# Mutating a nanobody against a putative quinol monooxygenase

Target, a putative quinol monooxygenase from Alphaproteobacteria: MVSLMAIIRCKPGSVETVLGALLAVGDYVKAHEAGTLDYVVIRSTDDPSILITQERFADAAAMTAHNDGDGSKAFFSATIGLLGEVTVHVGDVVNAVSAKR

Starting nanobody, numbered sequentially like the target: QVQLAETGGGLVQPGGARTLSCAASESISLFPYTGWYRQAPGKPRELVAEINLLLVPKYGDSLKGRFTISRDNAANTVNLQMNNLAPEDTALYYCNAIRVDDDEEEDYWGQGTQVTVSS

A model of the two together, with the target as the first chain:
């Protein structure tokens, strides 16, 4: 299992548009991407211009299919010129624990 | 319209390292996908590495772990660090940038920089 975390600083005035585009990726994931196991969109409470994604994939091939797929292409098209600094970390899932349910 | 200029090629010893750099004439933030391809004589052009607008990399099958792609938006460059080079890595290396406009992809290519690993 492979995990990706993206930290996206949106340009001034762009955060709602970028957020909408991230939510549209989530809709695409739900409809088309069985290999994308989790897709979480987070808005930073300390800096509302920062959006974060936490993503989990069955394997590296599933991550590639997501990043090269039509959902991601639509996101890039919708957000051209709207993103400031972006930081991404990709890693193997070492452990996952849920305390309830 | 974007012009891509590769640098960093040359002759290298087996086991050696090289960093290739690609400078773009327009902001690389306009290109959802940027990357490096290579072509050895008599072979088809193949993917070496690609990095998207969110800085997520993708590598050619046998190149993972030896090669690292990075994108420097401030310097407006796409860089390829190549380690542990072997004669099989001898090729003309091309910078590539892809614009995506409403389901249409448009590829832009540099002229290439030669990397030669001595046997």
């Amino acid at each position: 299992m492979v995990s990706l975390m993206a930290i996206i600083r949106c340009k001034p005035g762009s955060v709602e548009t970028v957020l909408g585009a991230l939510l549209a990726v989530g809709d695409y994931v739900k409809a088309h991407e069985a290999g994308t196991l989790d897709y979480v969109v987070i808005r930073s409470t300390d800096d509302p211009s920062i959006l974060i994604t936490q993503e989990r994939f069955a394997d590296a091939a599933a991550m590639t299919a997501h990043n090269d797929g039509d959902g991601s292409k639509a996101f890039f098209s919708a957000t051209i010129g709207l993103l400031g600094e972006v930081t991404v970390h990709v890693g193997d899932v070492v452990n996952a624990v849920s305390a309830k349910r | 319209q974007v012009q891509l200029a590769e640098t960093g090629g040359g002759l290298v010893q087996p086991g050696g390292a090289r960093t290739l750099s690609c400078a773009a004439s327009e902001s690389i933030s306009l290109f959802p996908y940027t990357g490096w391809y290579r072509q050895a004589p008599g072979k088809p052009r193949e993917l070496v590495a690609e990095i998207n607008l969110l800085l997520v990399p993708k590598y050619g099958d046998s190149l993972k772990g030896r090669f690292t792609i990075s994108r420097d938006n401030a310097a407006n460059t796409v860089n390829l660090q190549m380690n542990n080079l072997a004669p099989e890595d001898t090729a003309l290396y091309y910078c590539n940038a892809i614009r995506v406009d409403d389901d249409e992809e448009e590829d832009y290519w540099g002229q290439g920089t030669q990397v030669t690993v001595s046997s």

All structures and outcomes here are computed rather than measured, and real binding may differ.

## V56→Y, K58→N and V100→T

Q: Nanobody V56 rests against target L4, N67 and V88. K58 contacts target T64 and forms a salt bridge with D68, while V100 grazes target S77. Is this variant expected to keep, gain or lose binding?

A: It is likely to lose binding, and no reliable complex emerges. Crowding by tyrosine or the missing charge at 58 could be responsible. The starting design remains the current lead.

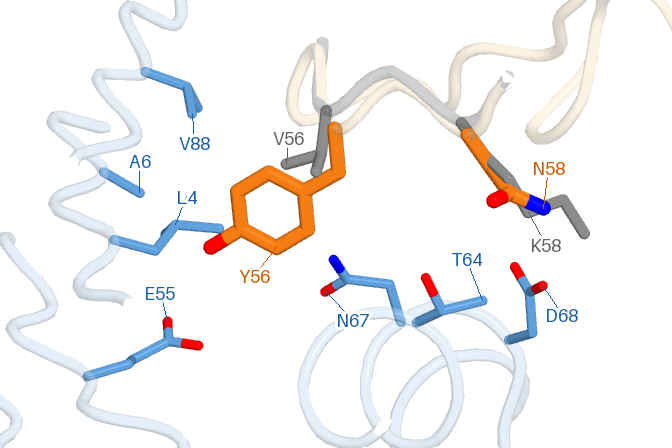
V56→Y and K58→N overlaid on the earlier pose near target L4, N67, D68 and V88, with old side chains gray, new ones orange and target residues blue. Throughout, dashed lines are the polar contacts of just the one model drawn; the description keeps to bonds found in a majority of the models.

## L54→V

Q: L54, in CDR2, nestles among target I8, F75, F76 and V86. Is L54→V predicted to be better, worse or a tie?

A: Worse, with no dependable placement on the target. Valine is also hydrophobic, but probably too short to fill this pocket. Leucine stays.

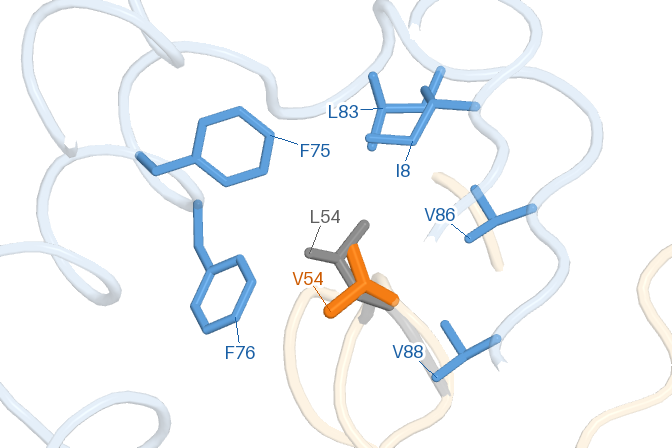
L54→V among target I8, F75, F76 and V86.

## E105→R

Q: E105, in CDR3, forms a salt bridge with target K73. Should E105→R be expected to help, hurt or be neutral?

A: It is predicted to hurt, and the pose becomes uncertain. Reversing the charge likely turns attraction into repulsion, so glutamate stays.

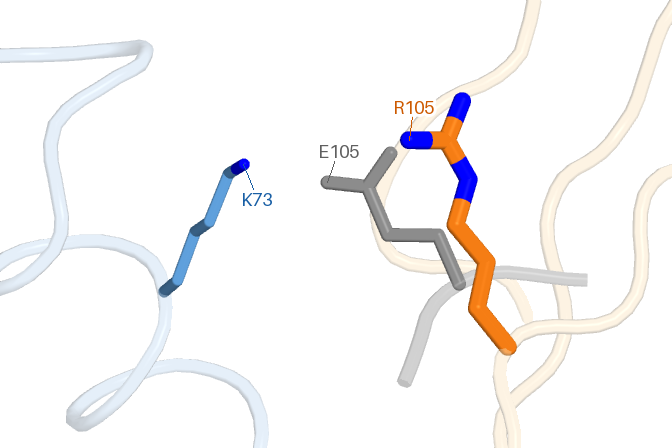
E105→R overlaid on the earlier pose beside target K73.

## E106→Y

Q: Neighboring E106 has no consistent target contact. Is E106→Y a predicted gain-of-binding variant?

A: No, modelled binding is about the same. Tyrosine finds no steady partner either, which may explain the tolerance. It is not adopted.

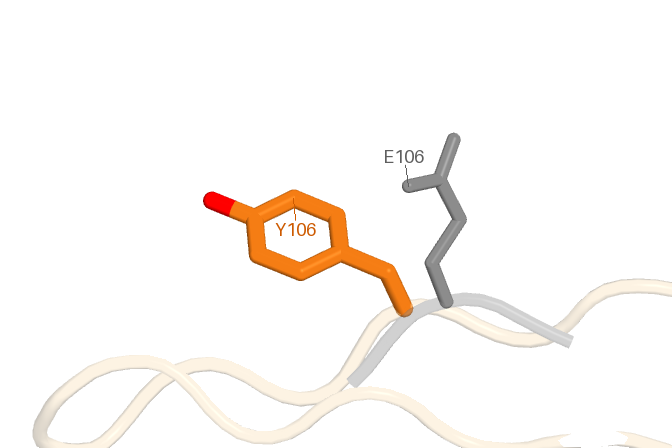
E106→Y, with no target residue close enough to draw.

## S29→D

Q: S29, in CDR1, only brushes target I80. Would you expect S29→D to keep, gain or lose binding?

A: It is likely to keep it. Aspartate makes the same glancing contact, apparently adding nothing, and the current lead stands.

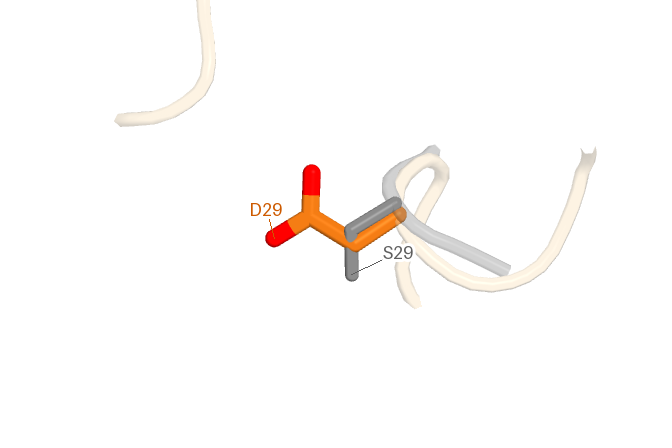
S29→D, with no target residue near enough to show.

## Y33→R

Q: Y33, in CDR1, lies against target K73 and F76 and hydrogen-bonds to the backbone of N67. Which prediction fits Y33→R: better, worse or tie?

A: Worse, with no convincing docked structure. Arginine probably cannot replace the ring's flat packing surface, and it brings positive charge near target K73. Tyrosine stays.

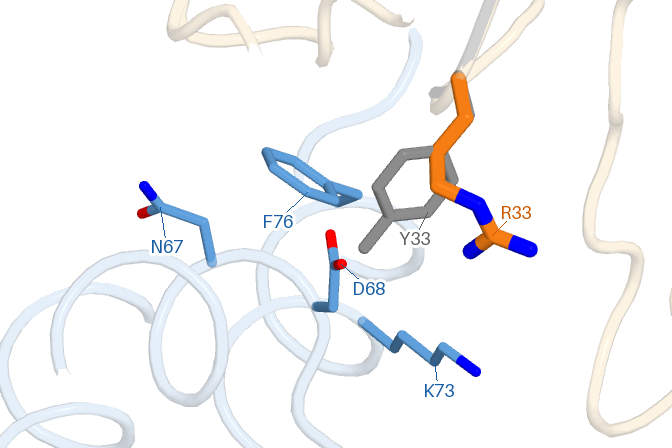
Y33→R overlaid on the earlier pose near target N67, D68, K73 and F76.

## P32→A

Q: P32, in CDR1, contacts target F76 and I80. In the prediction, does P32→A help, hurt or make no difference?

A: It helps. Alanine retains only the F76 contact, but nanobody L55 now meets target V86. Removing the rigid proline may let the loops settle more comfortably. This becomes the current lead.

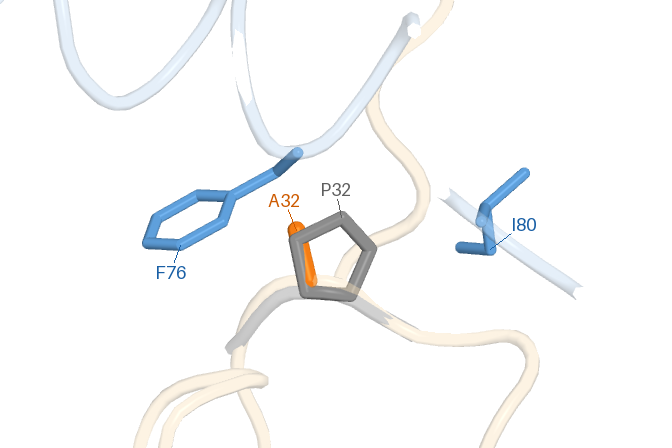
P32→A beside target F76 and I80.

## L54→M and K58→R

Q: L54 now contacts target I8, F75 and F76, and K58 pairs with target D68. Should L54→M with K58→R count as a predicted gain of binding?

A: No, predicted binding falls sharply and no trustworthy pose remains. Both mutations preserve general chemistry, suggesting that shape matters at one or both sites. Neither is kept.

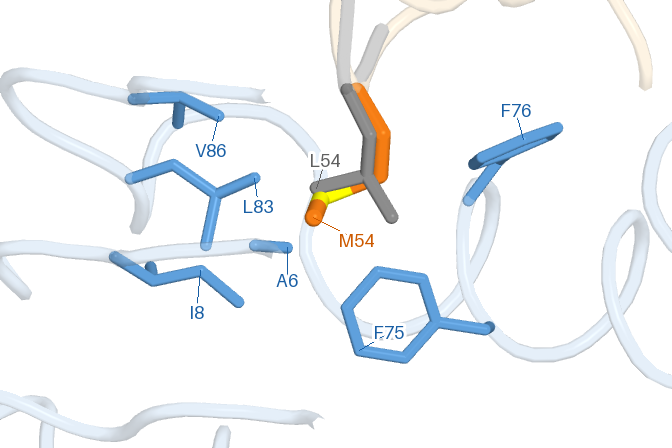
L54→M among target I8, F75, F76 and V86.

## L30→V, Y33→V and L53→M

Q: L30 grazes target I80, Y33 engages target N67, K73 and F76, and L53 sits against target F76, I80 and L83. Is this variant likely to keep, gain or lose binding?

A: It is likely to lose a great deal, and cannot be placed reliably. The missing ring at 33 is a plausible cause, though the other mutations may contribute. The current lead stands.

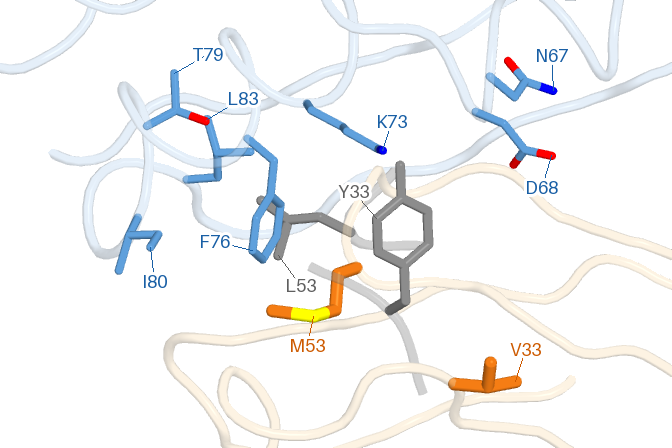
L53→M and Y33→V near target K73, F76, I80 and L83.

## S29→E and V100→I

Q: S29 brushes target I80, and V100, in CDR3, skims target K73 and S77. Is the computed result of S29→E with V100→I better, worse or a tie?

A: Better. I100 packs against the side chain of target K73, while E29 lightly touches target K11 as well as I80. Extra hydrophobic surface or glutamate's reach toward a lysine could explain it. Both enter the current lead.

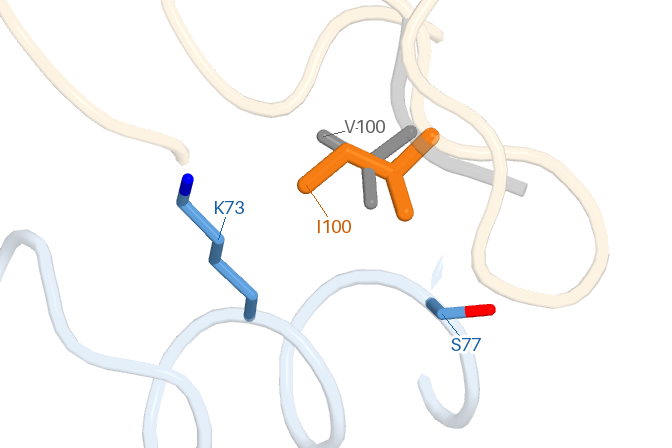
V100→I beside target K73 and S77.

## N52→W, L53→V and V56→W

Q: In CDR2, N52 contacts target F76, L53 contacts target F76, I80 and L83, and V56 contacts target L4 and V88. Are these mutations expected to help, hurt or be neutral?

A: They are predicted to hurt badly, leaving no credible pose. The tryptophans may crowd the interface, and valine may leave a gap. None is kept.

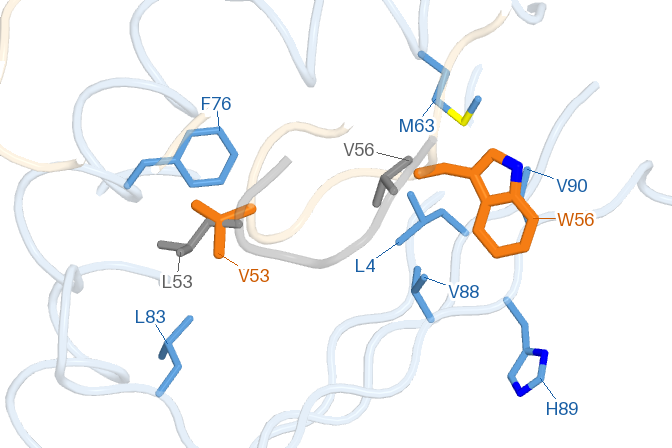
V56→W and L53→V overlaid on the earlier pose near target L4, F76, L83 and V88.

## L55→G

Q: L55, in CDR2, leans on target V86. Is L55→G expected to gain binding?

A: No, it is predicted to lose binding. Glycine makes no steady contact, L54 loses target I8, and V56 loses target L4. Leucine seems to support its neighbors, perhaps by steadying the loop, and it stays.

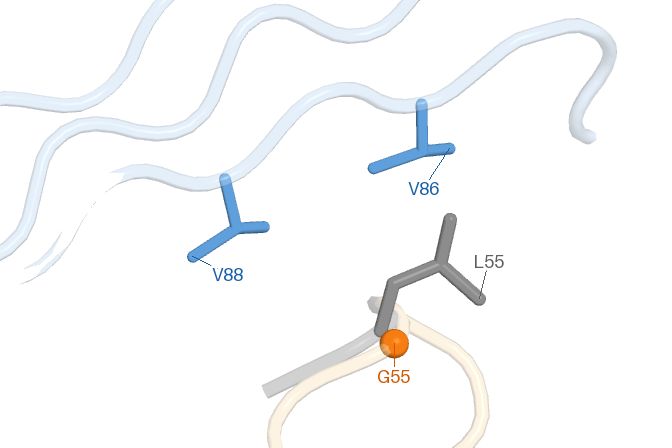
L55→G near target V86 and V88.

## Y33→A, N52→D and K58→R

Q: Y33 engages target N67, K73 and F76, N52 also touches F76, and K58 pairs with target D68. Do you expect this variant to keep, gain or lose binding?

A: A large loss is predicted, with no reliable complex. Removing the ring, placing a charge against F76 or reshaping the salt bridge could each contribute. The current lead is unchanged.

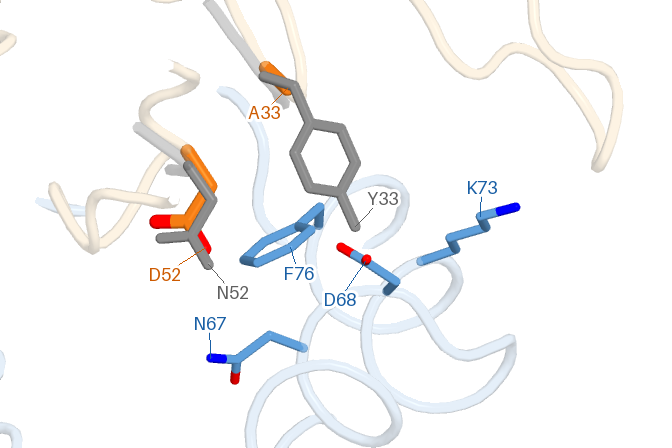
Y33→A and N52→D near target N67, D68, K73 and F76.

## Y33→D and I100→W

Q: Y33 and I100 both rest on target K73, and Y33 also engages N67 and F76. Is Y33→D with I100→W predicted to be better, worse or a tie?

A: Much worse, and the pose is unresolved. Aspartate might attract the lysine but offers little packing surface, while tryptophan may be too bulky. Both are discarded.

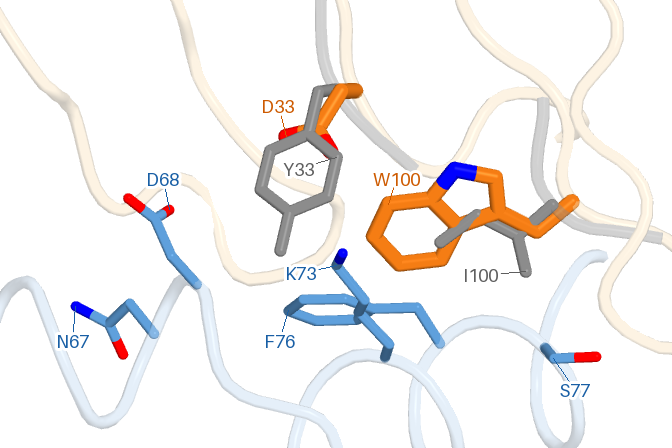
I100→W and Y33→D near target K73, F76 and S77.

## L30→I, P57→T and E106→Y

Q: L30 grazes target I80, while P57 and E106 have no consistent target contact. As modelled, does this variant help, hurt or stay neutral?

A: It helps, and all three mutations join the current lead. I30 still only grazes I80, and T57 and Y106 find no steady partner, so contacts do not explain the result. E106→Y alone was neutral earlier, and no single mutation can be credited.

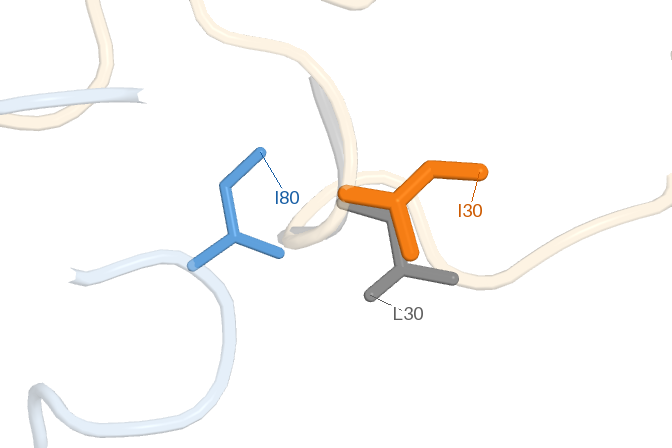
L30→I beside target I80.

## Y33→F and D102→G

Q: Y33 packs against target K73 and F76 and hydrogen-bonds to N67. D102, in CDR3, hydrogen-bonds through its backbone to target S77. Is this a predicted gain-of-binding variant?

A: No, computed binding is about level. F33 loses the hydrogen bond but keeps the packing, and G102 preserves the backbone bond. The ring at 33 therefore seems more important than its hydroxyl. The current lead stands.

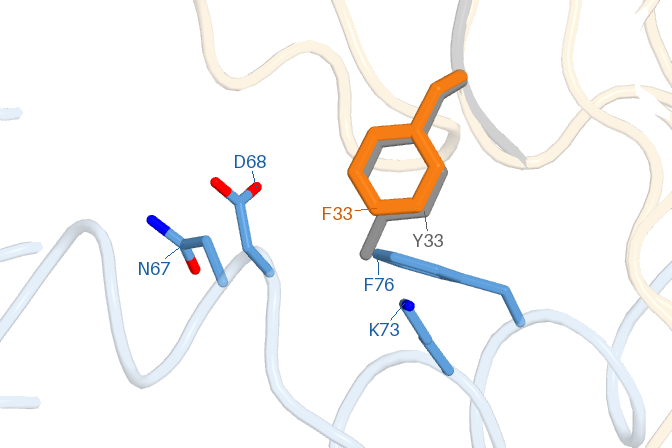
Y33→F near target N67, D68, K73 and F76.

## I28→V, I30→L and D102→G

Q: I28 has no steady target contact, I30 brushes target I80, and the D102 backbone bonds to target S77. Is this variant expected to keep, gain or lose binding?

A: It is likely to keep it. The contacts persist, probably because these side chains contribute little directly. The mutations are not adopted.

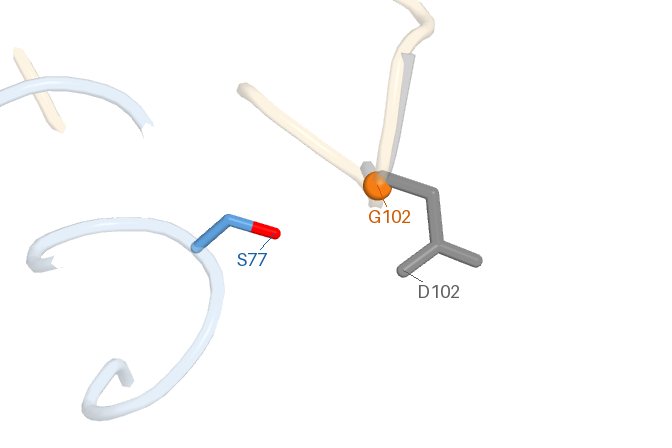
D102→G beside target S77.

## What the target wants

The best design overall carries S29→E, L30→I, P32→A, P57→T, V100→I and E106→Y. It is predicted to bind far better than the start, with moderate confidence in the modelled interface.

Final nanobody: QVQLAETGGGLVQPGGARTLSCAASESIEIFAYTGWYRQAPGKPRELVAEINLLLVTKYGDSLKGRFTISRDNAANTVNLQMNNLAPEDTALYYCNAIRIDDDEEYDYWGQGTQVTVSS

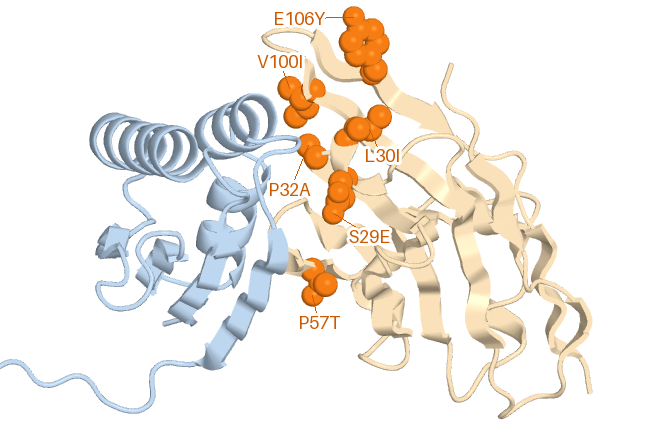
The final complex, with the target pale blue, the nanobody pale orange and side chains that differ from the start as orange spheres.

The predictions favor hydrophobic packing around target F76, which nanobody A32, Y33, N52, L53 and L54 all touch. Position 33 appears to need an aromatic ring, and alanine is preferred to proline at 32. In CDR2, leucine suits 54, against target I8, F75, F76 and V86, and also 55, against V86. L53 extends the patch to target I80 and L83, and V56 to target L4.

Around this patch, the predictions favor complementary charges. In the final model, nanobody E105 pairs with target K73, K58 with target D68, and E29 with target K11, although only E105 was mutated alone among these three. I100 adds packing on target K73 and S77, while position 102 seems to need only its backbone.

The predictions argue against shortening 54 or 55, removing the ring at 33, and placing a positive charge at 105. Bulky aromatics at 52, 56 or 100 and replacements at 53 or 58 also look unfavorable, but they were tried only in combinations, so their individual costs remain uncertain.